# Side chains at a nanobody interface with a PAS domain protein

The target was a PAS domain-containing protein from Nitrobacteraceae, possibly just one domain of it. Its site was mostly helical, with contributions from strands and a loop. The binder was a 115-residue nanobody.

Target sequence: MIAGRPISEICRELAVSAEISHQSILAQLLRMASLEAARTGTRHQDDASIRDRLVGTWDWDIANDRVYADSKFARLFGVNADLASQGTPLQDWLDAIHPDDIDDVAADISRSLTTGQVFSREYRVVSHGDIHWVYARGKCTLDSSGKAVRFPGAIVDITREKIEDYNLSIAPT

Starting nanobody: EVQLVESGGGLVQAGESLRLSCAASGSVPNIFSMGWYRQPPGKQREGVAAISRSGITFYAESVKGRFAISKANAKNTVYLQMNSLRPEDTAVYYCKVFTRQGIYWGQGTQVTVSS

Computed backbone of the complex, before any changes:
């Protein structure tokens, strides 16, 4: 709840605003966050827990190889938050990706760069020995010559959902 | 810090084949994928094909079935076999390499397909 309103309601309204402003990736991520907040609210979670899982954003300046990200995103990846706000090389972020996931993540990034298709992937991030699951969604933007110049997107921490799914999958059958 | 050497472009007739190659050298610790973009005359640059480190291939719909991308891991080299070439394939073809340090582009090689 923010100012007495469910987070899911606020996210739905922001998604509409983003769509009207032709920010289709942002709108998609806000719709996803709305569903997540509604789902967790049904499970009787407090608002602080929901805010801790809220979407972080990145913007990769491909030409200069700088990834800008908010502080929650940086903490999740184990990247210094002040450096993340000033931009850090993509390598610092890729280095946090679980070794079993990095090849698939890089391949999906390459597909997005080559075909223009939306990047949409769940993967693991390793920070200080802890594993966190994320869902990331983004799309390259092109300059007037068609060259990819930026790669904005957002992530959601889905670790809780993965733990719940694991517990269900190992239930006796 | 990554250097790309492209080769194999030229002038061919419609229906013929060409093979492009691109070798990456220099300080290249981890290449995730290599591939090709093209810029037709008067048009925007567009993706053509890429191959990931694990061998997964991606193709633009306009070239699928005619072009084949492959790599030689020991040489950090990517190849684009271009078969059944059409005048619409006329473009400057650019090598692209995606690494942990970013994206690197070649200088381009001209491919011209005459009718």
């Amino acid at each position: 709840m923010i100012a007495g309103r469910p987070i899911s309601e606020i996210c739905r309204e922001l998604a509409v605003s983003a769509e009207i402003s032709h920010q289709s990736i942002l709108a998609q991520l806000l719709r996803m966050a709305s569903l997540e907040a509604a789902r967790t609210g049904t499970r009787h979670q407090d608002d602080a827990s929901i805010r801790d899982r809220l979407v972080g954003t990145w913007d990769w300046d491909i030409a200069n190889d700088r990834v800008y990200a908010d502080s929650k995103f940086a903490r999740l990846f184990g990247v210094n938050a002040d450096l993340a706000s000033q931009g850090t090389p993509l390598q610092d972020w890729l280095d946090a990706i679980h070794p079993d996931d990095i090849d698939d993540v890089a391949a999906d990034i390459s597909r997005s760069l080559t075909t223009g298709q939306v990047f949409s992937r769940e993967y693991r991030v390793v920070s200080h020995g802890d594993i966190h699951w994320v869902y990331a969604r983004g799309k390259c933007t092109l300059d007037s010559s068609g060259k990819a110049v930026r790669f904005p997107g957002a992530i959601v921490d889905i670790t809780r959902e993965k733990i719940e799914d694991y517990n269900l999958s190992i239930a006796p059958t | 810090e990554v250097q790309l050497v492209e080769s194999g472009g030229g002038l061919v007739q419609a229906g013929e084949s060409l093979r492009l190659s691109c070798a990456a050298s220099g300080s290249v610790p981890n290449i995730f994928s290599m591939g090709w973009y093209r810029q037709p005359p008067g048009k925007q640059r567009e993706g053509v094909a890429a191959i990931s480190r694990s061998g997964i291939t991606f193709y633009a719909e306009s070239v699928k079935g005619r072009f084949a991308i492959s790599k030689a891991n020991a040489k950090n080299t990517v190849y684009l076999q271009m078969n059944s070439l059409r005048p619409e394939d006329t473009a400057v073809y650019y090598c692209k390499v995606f690494t942990r340090q970013g994206i690197y582009w070649g200088q381009g090689t001209q491919v011209t397909v005459s009718s």

Every structure and outcome here was computed, and no binding was measured. Numbering runs sequentially along each chain and follows no antibody scheme. Each variant was made by editing the best nanobody so far, the incumbent, and was compared with it.

## 1. Positions 58 and 100

Changing F to I at position 58 and R to D at position 100 was predicted to be very harmful. In the incumbent, F58 of CDR2 lay against target A107, S110 and R111, while R100 of CDR3 touched target Q91 and formed a salt bridge with D95. The variant had no reliable pose. Lost ring packing or an acid facing D95 could explain this, but the edits were not separated.

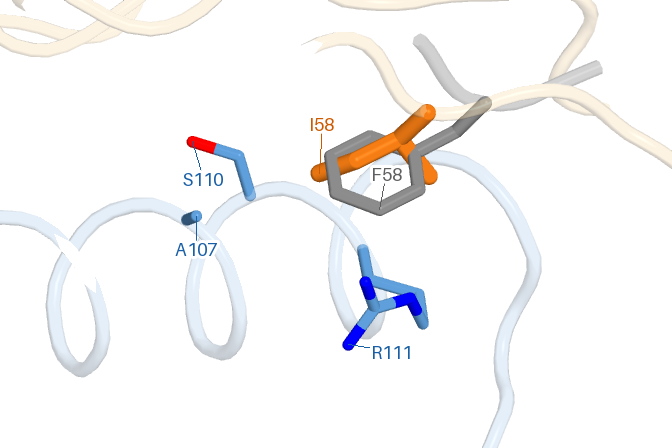
F to I at position 58 is shown near target A107, S110 and R111, with the old side chain gray, the new one orange and target residues blue. Dashes in these pictures mark polar contacts in a single prediction; the text goes by what most predictions agree on, which may be fewer bonds.

## 2. Position 98

With F to L at position 98, predicted affinity decreased sharply. The CDR3 ring had rested on target L90, A106 and I109, and the leucine variant could not be placed confidently. Leucine is also hydrophobic, so the ring's size and flat shape probably mattered.

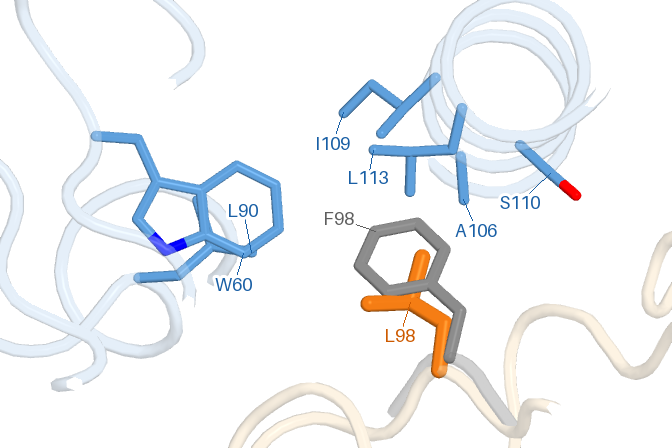
F to L at position 98 is overlaid on the incumbent's pose near target L90, A106 and I109.

## 3. Position 100

The edit R to F at position 100 was predicted to be strongly harmful. Phenylalanine cannot reproduce arginine's salt bridge to target D95, and no dependable pose emerged. This suggested that a bulky side chain beside target Q91 was insufficient without the charge.

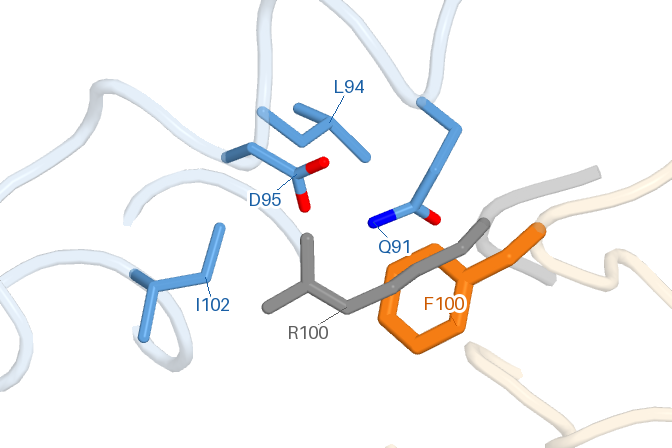
F replaces R at position 100, near target Q91 and D95.

## 4. Positions 32 and 50

After F to M at position 32 and A to Q at position 50, predicted affinity decreased steeply. F32 in CDR1 had covered target L94, I102 and A106, and A50 in CDR2 had sat against target T114. The new pose was uncertain. Methionine may have filled the hydrophobic patch poorly, or glutamine may have crowded T114.

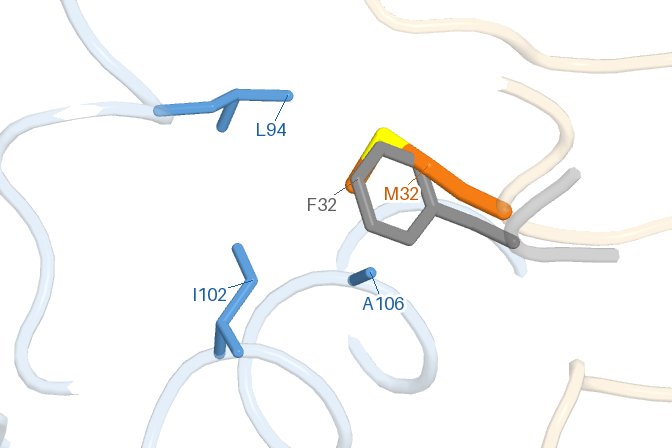
F to M at position 32 is laid onto the incumbent's pose beside target L94, I102 and A106.

## 5. Position 32

On its own, F to M at position 32 was predicted to be very harmful. Again no convincing pose formed, so this edit sufficed for a loss like that of variant 4, leaving the effect of Q50 unknown. A flexible chain apparently could not replace a rigid ring against target L94, I102 and A106.

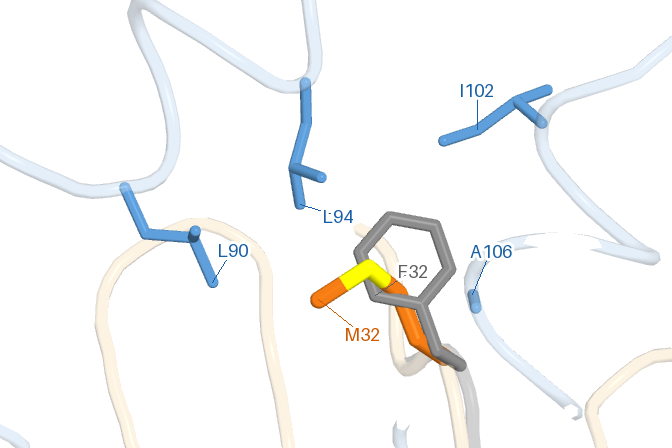
F to M at position 32 is superimposed on the incumbent's pose near target L90, L94, I102 and A106.

## 6. Positions 58 and 98

Pairing F to Y at position 58 with F to L at position 98 greatly decreased predicted affinity. The placement was too uncertain to read contacts from. Tyrosine kept a ring where F58 had met target A107, S110 and R111, but L98 was already costly alone, so the added hydroxyl could not be judged.

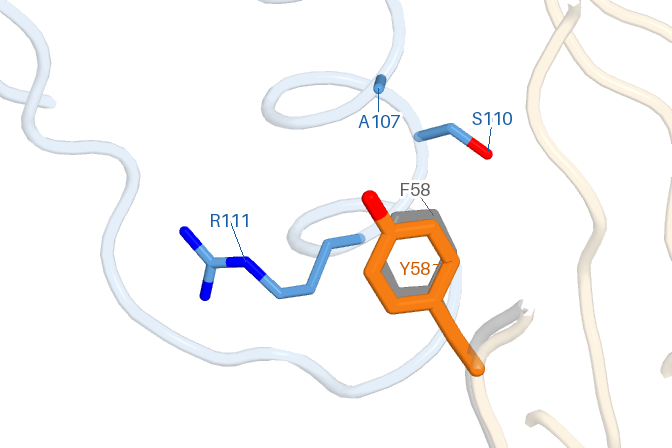
F to Y at position 58 is overlaid on the incumbent's pose beside target A107, S110 and R111.

## 7. Positions 53 and 98

The variant with R to H at position 53 and F to R at position 98 showed a large decrease in predicted affinity. It lacked a trustworthy pose. R53 in CDR2 had formed a salt bridge with target D103, which the shorter, mostly neutral histidine would struggle to keep. R98 also brought charge to the hydrophobic patch at target L90, A106 and I109. Either could have contributed.

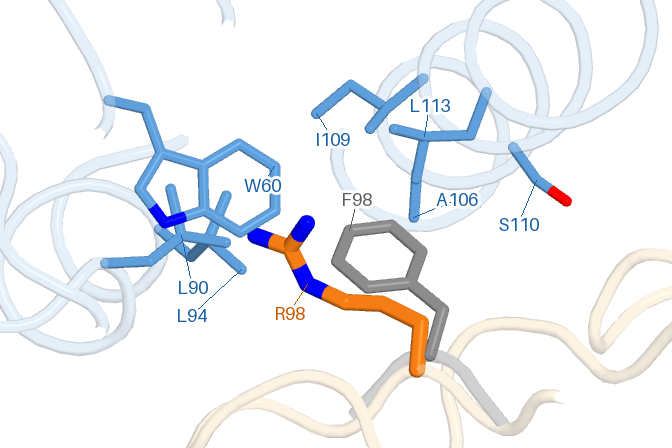
F to R at position 98 is laid onto the incumbent's pose near target L90, A106 and I109.

## 8. Positions 32 and 98

Together, F to L at position 32 and F to W at position 98 were predicted to be highly harmful. Both rings had met target A106, and the variant found no clear pose. Shrinking one side chain while enlarging the other evidently did not preserve the fit, though neither edit was isolated.

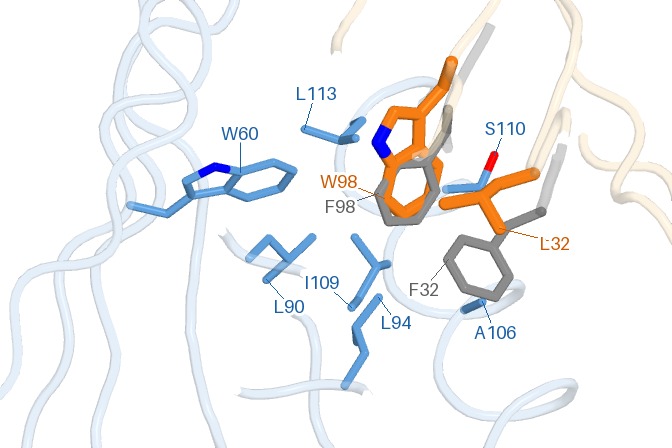
F to W at position 98 and F to L at position 32 appear with target L90, L94, A106 and I109.

## 9. Position 32

Predicted affinity decreased greatly with F to W at position 32. No reliable pose remained, although tryptophan is aromatic. Since methionine had also fared badly, the patch at target L94, I102 and A106 seemed to select phenylalanine's particular shape.

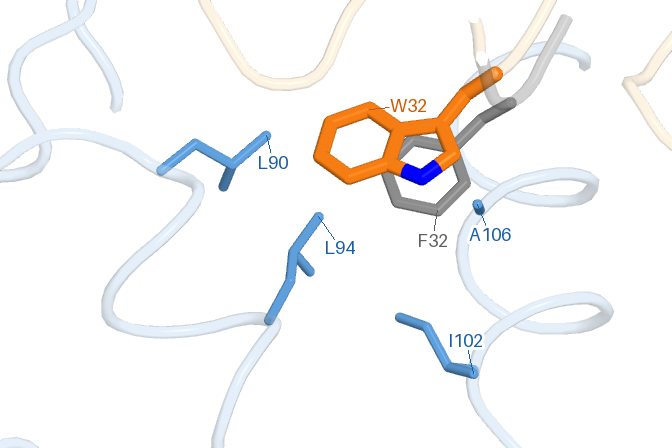
F to W at position 32 is shown beside target L94, I102 and A106.

## 10. Positions 98 and 100

Combining F to T at position 98 with R to Y at position 100 was predicted to be very harmful. The binder's placement became uncertain. Small, polar threonine offered little surface to target L90, A106 and I109, and tyrosine offered no charge to target D95. Their shares of the loss were unknown.

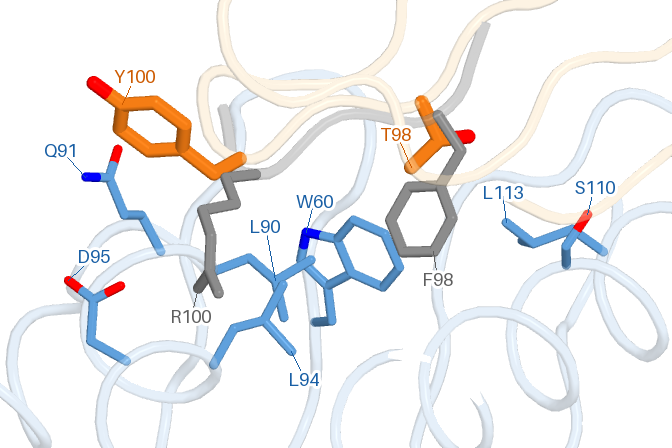
R to Y at position 100 and F to T at position 98 are overlaid on the incumbent's pose near target L90, Q91 and D95.

## 11. Positions 100 and 103

With R to S at position 100 and I to T at position 103, predicted affinity decreased sharply. No dependable pose was found. Serine could not form the salt bridge to target D95, and threonine reduced the hydrophobic surface that I103 in CDR3 had presented to target W60. Both were plausible causes.

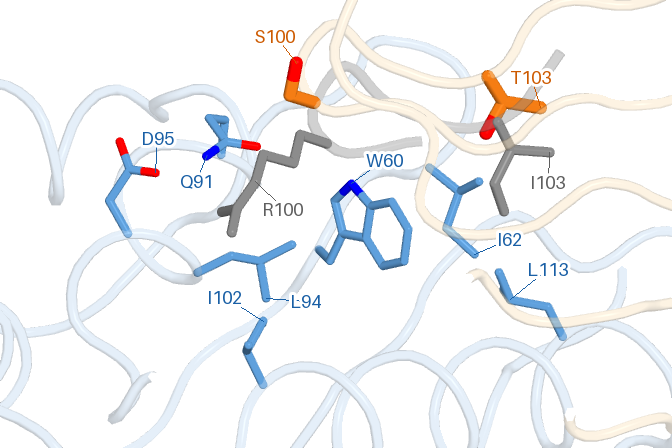
R to S at position 100 and I to T at position 103 are shown near target W60, Q91 and D95.

## 12. Positions 56 and 99

Changing I to Q at position 56 and T to S at position 99 was predicted to be very helpful, and this variant became the incumbent. Neither original residue had held a steady target contact. Q56 in CDR2 now grazed target D104, A107 and R111, while S99 in CDR3 still made no lasting contact. An amide may suit that charged edge, but such light contacts hardly explained the gain, and neither edit could be credited alone.

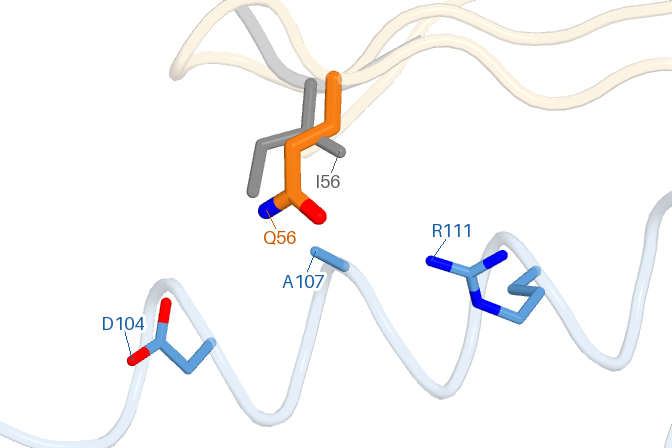
I to Q at position 56 is shown near target D104, A107 and R111.

## 13. Position 98

In the Q56 and S99 background, F to L at position 98 greatly decreased predicted affinity. This time the contacts could be read: leucine kept target I109 but lost L90 and A106, and binder F58 lost its packing on target S110. The smaller side chain apparently could not span the patch.

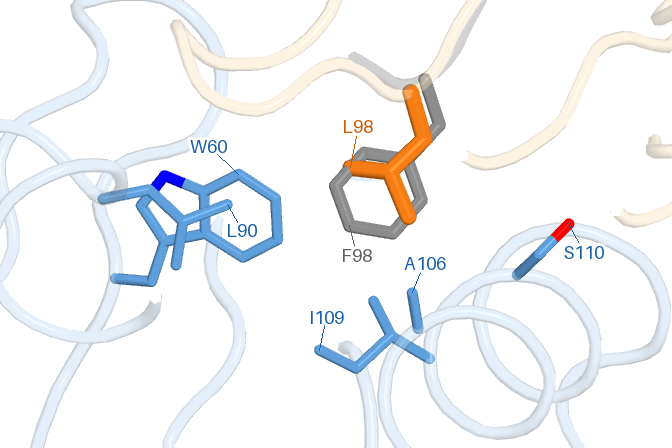
F to L at position 98 appears with target L90, A106, I109 and S110.

## 14. Position 58

The edit F to R at position 58 was predicted to be strongly harmful. The ring had lain along target A107, S110 and R111, and the variant had no credible pose. Lost flat packing probably contributed, perhaps with repulsion between the new arginine and R111.

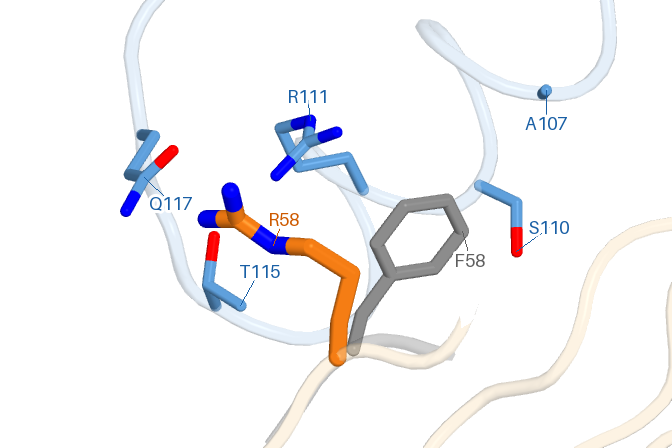
F to R at position 58 is laid onto the incumbent's pose near target A107, S110 and R111.

## 15. Position 96

Predicted affinity increased with K to I at position 96, and the edit joined Q56 and S99 in the incumbent. Lysine, at the base of CDR3, had only brushed target L113, and isoleucine made no steady target contact. However, binder framework residue Y37 now packed against L113, besides hydrogen bonding to its backbone. The benefit was probably indirect: removing a nearby charge may have let these side chains settle together.

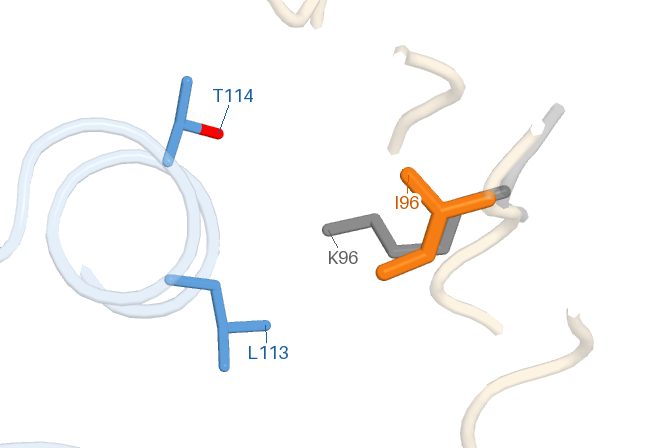
K to I at position 96 is shown near target L113 and T114.

## 16. Positions 32 and 50

The pair F to L at position 32 and A to L at position 50 was predicted to be very harmful. L32 kept target I102 and A106 but lost L94, while L50 met target A107, S110 and R111 instead of T114. The pose shifted. Binder Y37 and I96 gained packing on T114, but Y37 lost both its hydrogen bond and its packing with L113, and binder F58 left A107. Extra bulk at position 50 may have displaced the binder, though the smaller L32 could also have been responsible.

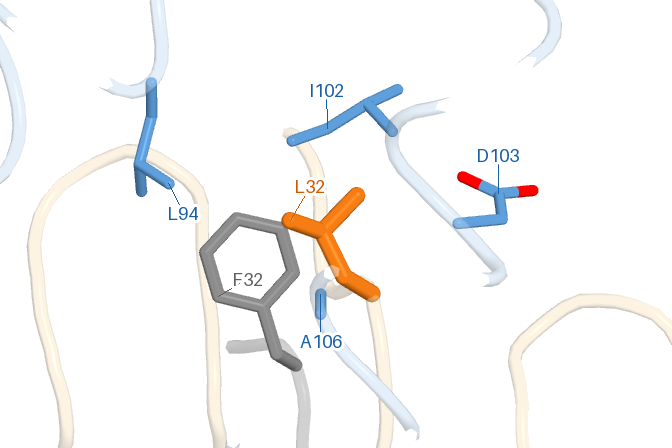
F to L at position 32 is shown with target L94, I102 and A106.

## 17. Positions 56 and 98

Changing Q to F at position 56 and F to W at position 98 steeply decreased predicted affinity. The pose was unresolved. A hydrophobic ring replaced the amide that had skimmed target A107 and R111, and tryptophan may have overfilled the patch at target L90, A106 and I109. As in variant 8, W98 was not tested alone.

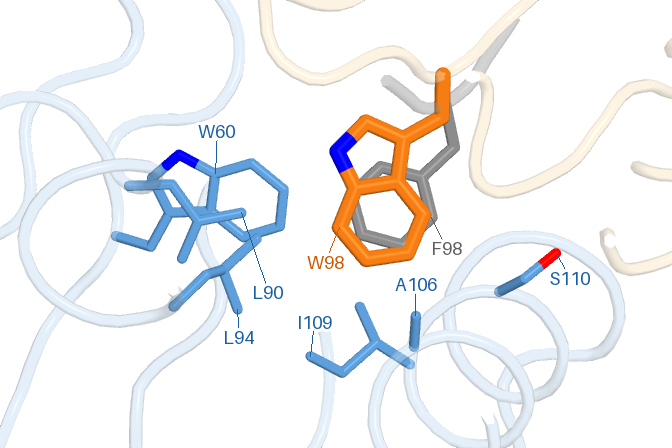
F to W at position 98 appears beside target L90, A106 and I109.

## 18. Position 98

With I96 in place, F to L at position 98 was predicted to be very harmful. Leucine again retained only target I109, losing L90 and A106. New packing between binder S52 and target A107 did not compensate. The preference for phenylalanine thus held in every background tested.

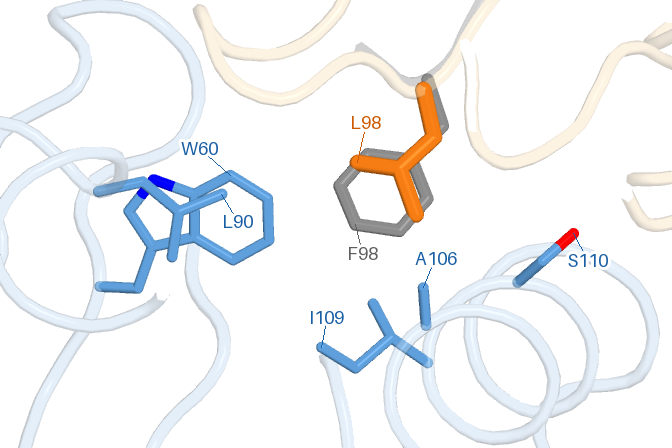
F to L at position 98 is shown among target L90, A106 and I109.

## The best design

Variant 15 was the best overall, with a confidently modelled interface and a large increase in predicted affinity over the start. It carried I to Q at position 56, K to I at position 96 and T to S at position 99.

Final nanobody: EVQLVESGGGLVQAGESLRLSCAASGSVPNIFSMGWYRQPPGKQREGVAAISRSGQTFYAESVKGRFAISKANAKNTVYLQMNSLRPEDTAVYYCIVFSRQGIYWGQGTQVTVSS

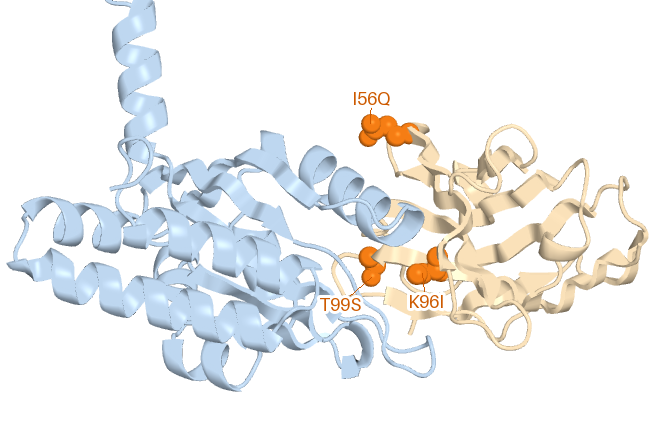
The whole final complex is shown with the target pale blue, the binder pale orange and side chains that differ from the start as orange spheres.

## What this target wants

The predictions favored three binder phenylalanines: F32 on target L94, I102 and A106, F98 on target L90, A106 and I109, and F58 along target A107, S110, R111 and T114. They also favored R100, whose charge paired with target D95. Single edits supported each of these positions, arguing against methionine or tryptophan at 32, arginine at 58, leucine at 98 and phenylalanine at 100.

Evidence was weaker for keeping binder R53 opposite target D103, a small A50 against T114 and a hydrophobic I103 on W60, since these changed only alongside other edits. Hydrogen bonds from binder S33, Y37 and Q101 to target S110, the L113 backbone and Q91, respectively, were modelled but never directly tested.

The predicted gains came from positions with little direct contact: Q56 and S99 as a pair, and isoleucine instead of lysine at 96. Overall, the predictions favored preserving the rings and salt bridges while adjusting the residues around them.